Mutating a minibinder against a bacterial HPt domain

The target is a bacterial protein containing an HPt (histidine phosphotransfer) domain, and the sequence shown may be only one domain of it. The binding site lies mostly on helices and mixes hydrophobic patches with charged and polar side chains. All structures and binding effects described here are computed, and none has been measured.

Target sequence: MSFEGSTLVDWTAYHAARAELGSGFVRILGYFREDGVKSVAAIEAAMRANQAAALVIPAHTLKGEARQFGAEPLAMLAETIEMTARDCVERQDTPEHALQDVTRLRPLFEETLALLEREASPLVTQRRPTPPAAGGFGRRSGPTGY

Starting binder, 73 residues long: SLESLKRVLKNKQEDLELYKSSYEIYKEALDSGNGLDPRLGFISQDDLDFAEYRIKRSQEAIEFYKEKIKEAQ

The binder presents two helices joined by a loop. Helix 1 runs past target Glu20, Gln68, His60 and Thr61, and the loop reaches target Ala53. Helix 2 returns along target Lys38, Asp35, Glu34 and Tyr31 toward Ile28, Gly24 and Leu21. Each design adds one mutation to the running best, initially the starting binder, and is compared with it.

The first design carries S4F in helix 1, and predicted affinity falls sharply. Binder Ser4 only grazes target Glu20. With phenylalanine the binder cannot be placed reliably, so there are no new contacts to interpret. A large nonpolar ring may be a poor neighbour for the acid.

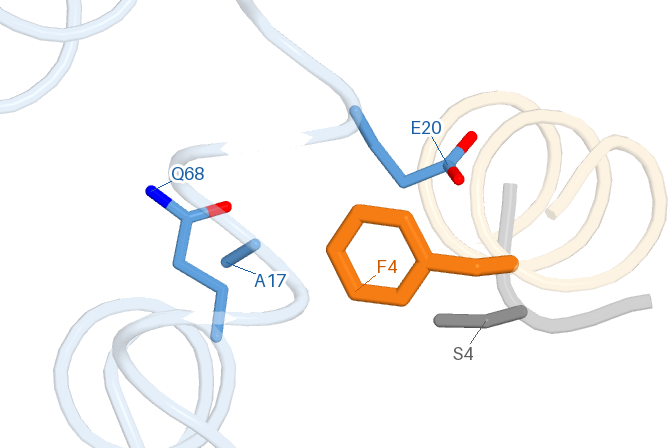
S4F is shown near target Ala17, Glu20 and Gln68, with the old side chain in gray, the new one in orange and target residues in blue. The close-ups each come from a single predicted structure, whose polar contacts are dashed; the text goes by what most predictions agree on, which may be fewer bonds.

K12Y, further along helix 1, is favored by the calculation and becomes the running best. Binder Lys12 hydrogen bonds to target Gln68, and tyrosine does the same. Nearby, binder Val8 now rests against that glutamine, while binder Asp15 gains packing and a hydrogen bond with target Thr61. The more rigid side chain may help seat the helix while preserving the polar link.

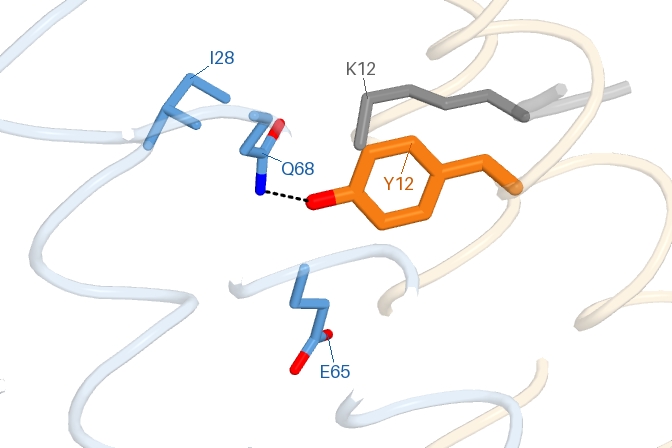
K12Y is shown with target Ile28, Glu65 and Gln68.

With S22P, also in helix 1, the design is inferior by the score. Proline sits against target Ile57, which serine hardly reaches. Binder Ser4 gains a hydrogen bond to target Glu20, but binder Leu40 leaves target Ala54. Proline lacks the backbone NH used in helical hydrogen bonding, so strain in the helix may outweigh the closer contact.

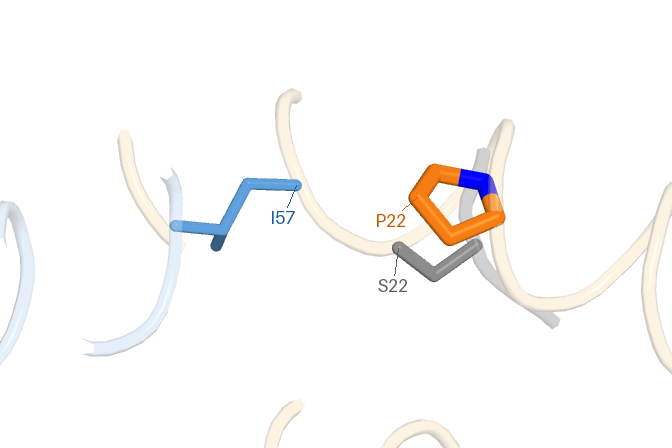
S22P is shown beside target Ile57.

In helix 2, F64Q is strongly disfavored by the calculation. Binder Phe64 lies over target Leu21, Gly24 and Ile28, where the glycine leaves room for a ring between hydrophobic side chains. Glutamine only skims this patch. The binder shifts, its Asp15 losing target Thr61 and its Leu18 losing target Ile57, which suggests that the ring helps position both helices.

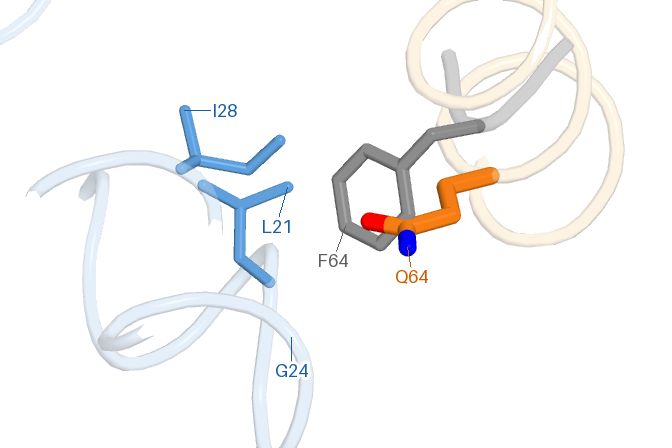
F64Q is shown with target Leu21, Gly24 and Ile28.

The loop mutation L40W leaves predicted affinity about the same and is not kept. Binder Leu40 contacts target Ala53 and Ala54 and makes a backbone hydrogen bond to target Gln51. Tryptophan retains only the Ala53 contact, so the others appear to matter little.

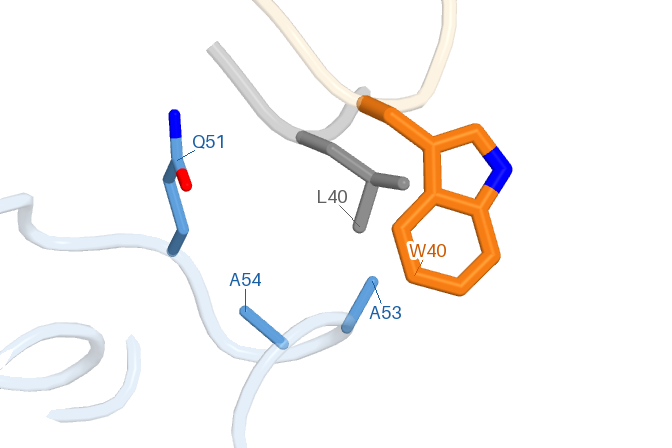
L40W is shown with target Gln51, Ala53 and Ala54.

Y53F removes a hydroxyl from helix 2, and the design is roughly level with the running best by the score. Binder Tyr53 hydrogen bonds to target Glu34 and Asp35 and leans on target Lys38. Phenylalanine gives up the hydrogen bonds but packs against Glu34 and Lys38. Hydrogen bonds that compete with water often bring little net gain, which may be the case here. Tyrosine stays.

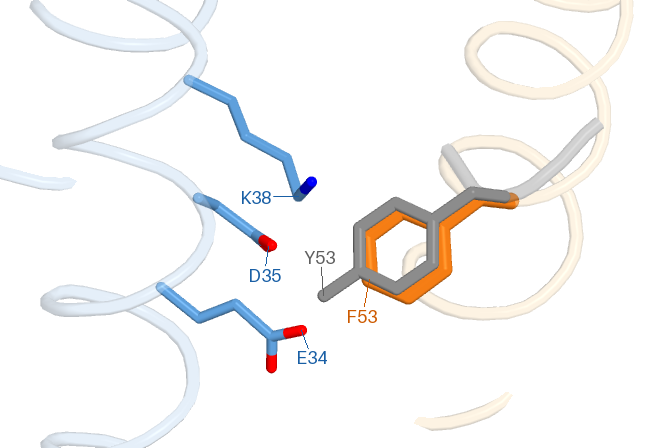
Y53F is shown with target Glu34, Asp35 and Lys38.

With F64N, predicted affinity falls steeply. The ring's contacts with target Leu21, Gly24 and Ile28 disappear, and asparagine merely brushes target Arg27. The binder shifts again, and helix 1 loses contacts with target Glu20 and Gln68. Both amides fare badly here, as expected if the patch needs a sizeable nonpolar partner.

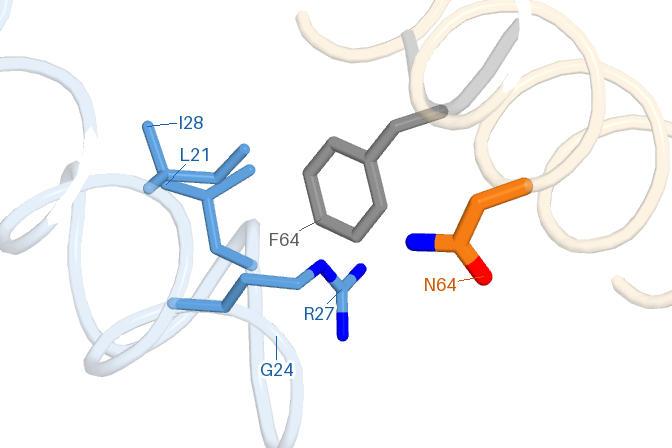
F64N is shown with target Leu21, Gly24, Arg27 and Ile28.

S4R is superior by the score and joins K12Y in the running best. Where serine scarcely meets target Glu20, binder Arg4 lies along it and forms a salt bridge, and it also hydrogen bonds to the backbone of target Gln68. These gains apparently outweigh the loss of contact between binder Leu40 and target Ala54. Recall that phenylalanine does poorly here, so the benefit probably comes from charge and hydrogen bonding more than from size.

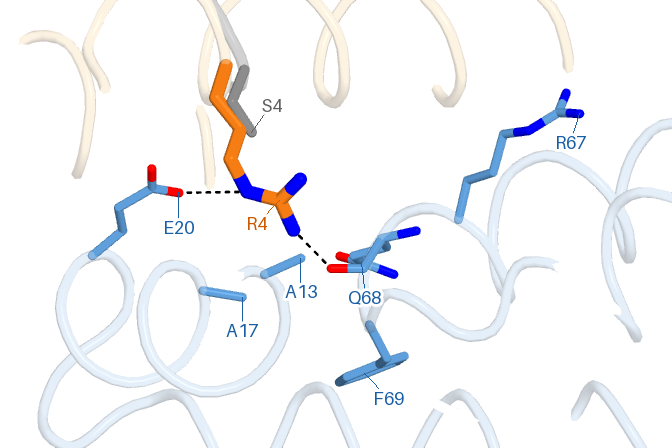
S4R is shown with target residues including Ala17, Glu20 and Gln68.

R54M changes the middle of helix 2, and predicted affinity rises greatly, so the mutation is carried forward. Binder Arg54 packs against target Asp35 and hydrogen bonds to its backbone and to target Ser39, without forming a salt bridge. Methionine keeps the Asp35 packing and reaches target Thr61. Elsewhere, binder Asp15, Ser22 and Phe42 gain contacts with target His60, Ile57 and Gln51, respectively. Asp15 also escapes the nearby negative charge of target Glu65, although it and binder Val8 lose some packing. A likely reading is that a flexible, neutral side chain is easier to bury here than a charged one and lets the whole binder settle.

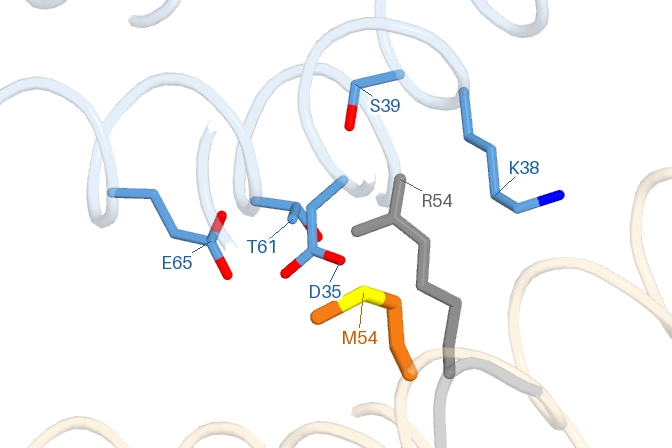
R54M is shown with target Asp35, Lys38, Ser39, Thr61 and Glu65.

One helical turn earlier, F50W gives a design that is far inferior by the score. Binder Phe50 nestles between target Lys38, Ser39 and Ala42 on one side and Ile57, Pro58 and Thr61 on the other. Tryptophan loses Ser39 and Ala42, and binder Ser22 comes away from target Ile57. The larger ring probably cannot sit as deeply in this pocket.

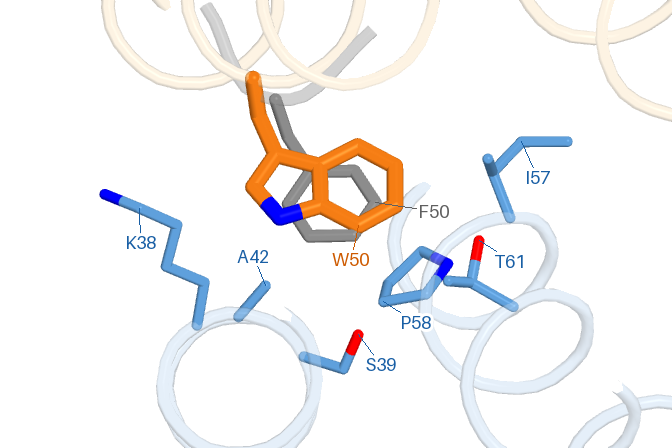
F50W is shown among target Lys38, Ser39, Ala42, Ile57, Pro58 and Thr61.

The calculation disfavors S22L. In the running best, binder Ser22 already rests on target Ile57, and leucine finds no additional partner. Helix 1 gains some contacts, but binder Asp15 loses its hydrogen bond to target His60, and binder Phe50 loses target Ile57 and Thr61. The extra bulk may prop the binder away from the pocket. Neither proline nor leucine improves on the small serine.

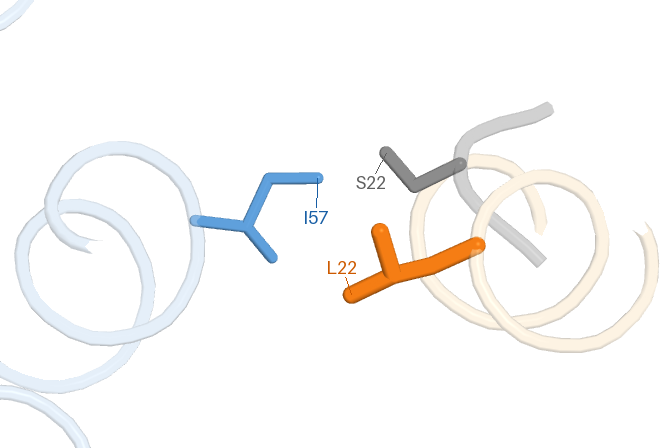
S22L is shown beside target Ile57.

F50I makes predicted affinity fall a long way. Isoleucine holds no consistent contact in the pocket that phenylalanine fills. Despite some new packing along helix 1, binder Asp15, Ser22 and Phe42 lose their links to target His60, Ile57 and Gln51. Hydrophobic character alone seems insufficient, since this shorter, branched side chain lacks the reach and flat shape of the ring.

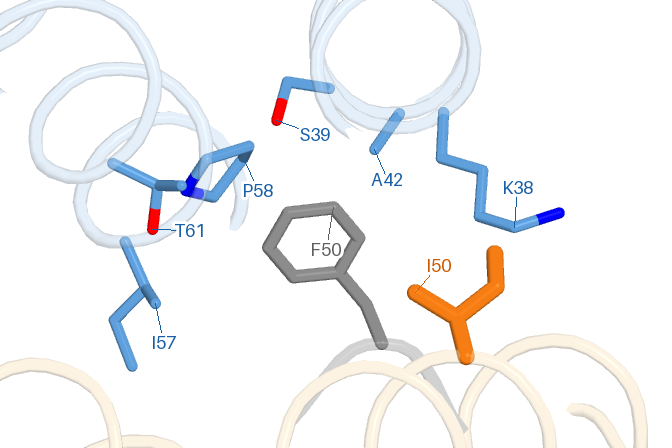
F50I is shown among target Lys38, Ser39, Ala42, Ile57, Pro58 and Thr61.

R57M, in helix 2, is heavily disfavored by the calculation. Binder Arg57 lies against target Tyr31 and Asp35 and forms salt bridges with target Glu34 and Asp35. Methionine preserves the packing but loses the salt bridges, which points to charge as the missing ingredient. Compare binder position 54, where the same substitution helps and the arginine has no salt bridge to lose.

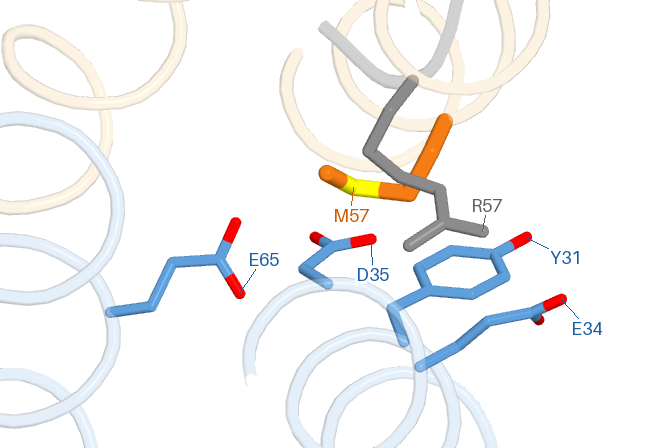
R57M is shown with target Tyr31, Glu34, Asp35 and Glu65.

In the loop, R39M has little effect on predicted affinity and is not retained. Arginine and methionine both make only glancing contact with target Val89, so this position seems peripheral. The backbone hydrogen bond from binder Phe42 to target Gln51 disappears at no evident cost.

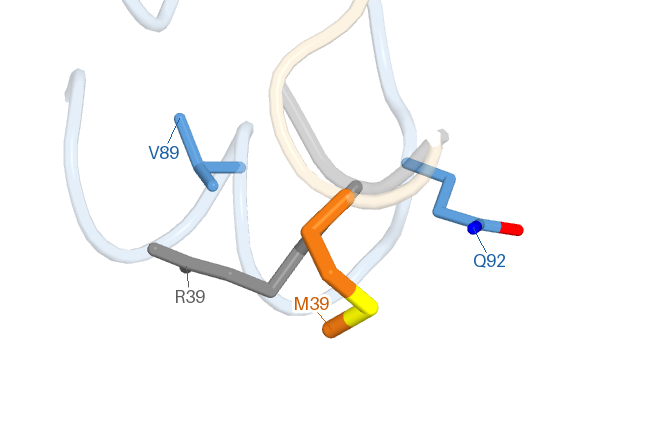
R39M is shown with target Val89 and Gln92.

The F50S design is inferior by the score. Serine leaves the pocket largely empty, just grazing target Lys38, and binder Asp15, Ser22 and Phe42 lose the same links as with isoleucine. Loss of the ring's packing is the likely cause. The contacts do not explain why serine costs less than isoleucine or tryptophan.

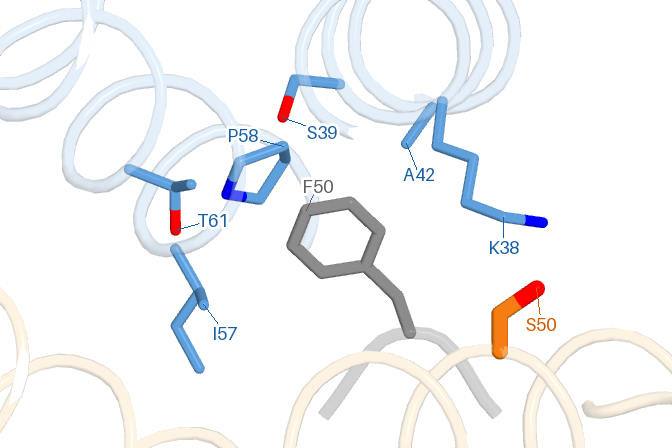
F50S is shown among target Lys38, Ser39, Ala42, Ile57, Pro58 and Thr61.

With R57Y, predicted affinity falls markedly. No dependable binding arrangement emerges, so the tyrosine's contacts are unknown. Like methionine, it lacks the positive charge that pairs with target Glu34 and Asp35, a plausible reason for both results.

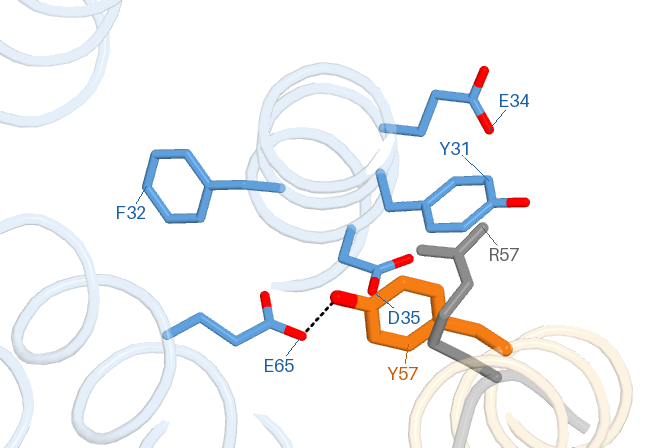
R57Y is shown with target Tyr31, Phe32, Glu34, Asp35 and Glu65.

F42W, in the loop, is neither favored nor disfavored to any clear degree by the calculation, and the running best stands. Binder Phe42 hydrogen bonds to target Gln51 through its backbone, whereas tryptophan makes only faint contact there. Once again, that bond seems dispensable.

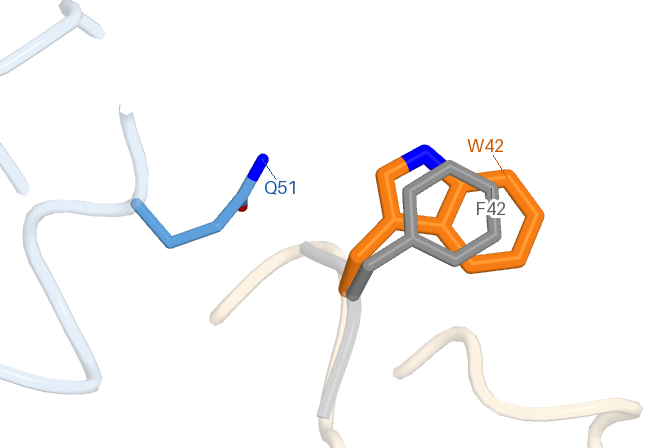
F42W is shown beside target Gln51.

The best design overall combines S4R, K12Y and R54M. Its predicted affinity is far above that of the starting binder, and its interface is modelled with confidence.

Final sequence: SLERLKRVLKNYQEDLELYKSSYEIYKEALDSGNGLDPRLGFISQDDLDFAEYMIKRSQEAIEFYKEKIKEAQ

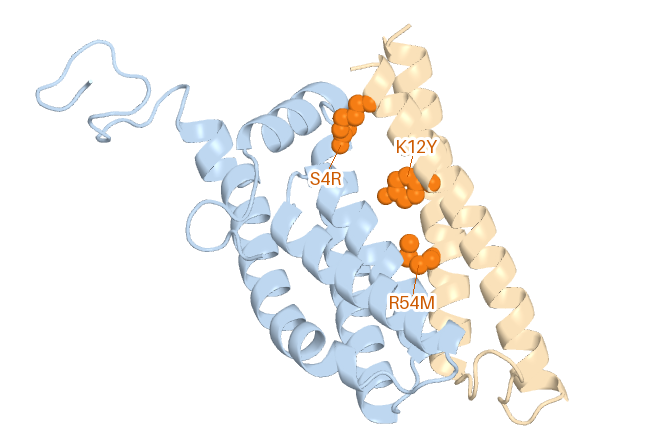
The final complex is shown with the target in pale blue, the binder in pale orange and the side chains from S4R, K12Y and R54M as orange spheres.

Against this target, the predictions favor an interface anchored by binder helix 2. They favor phenylalanine at position 50 for the pocket between target Ala42 and Pro58, and a hydrophobic ring at position 64 over target Leu21, Gly24 and Ile28. Binder position 57 does best with a positive arginine facing target Glu34 and Asp35, while position 54 prefers neutral methionine beside target Asp35 and Thr61. On helix 1, the preferred residues are Arg4, which pairs with target Glu20, Tyr12, which meets target Gln68, and a small Ser22 beside target Ile57.

The predictions argue against changing the size or shape of binder Phe50, placing polar amides at position 64, removing the charge at 57, putting phenylalanine at 4, or introducing proline or extra bulk at 22. The hydroxyl of binder Tyr53 and the substitutions tried at loop positions 39, 40 and 42 make little computed difference.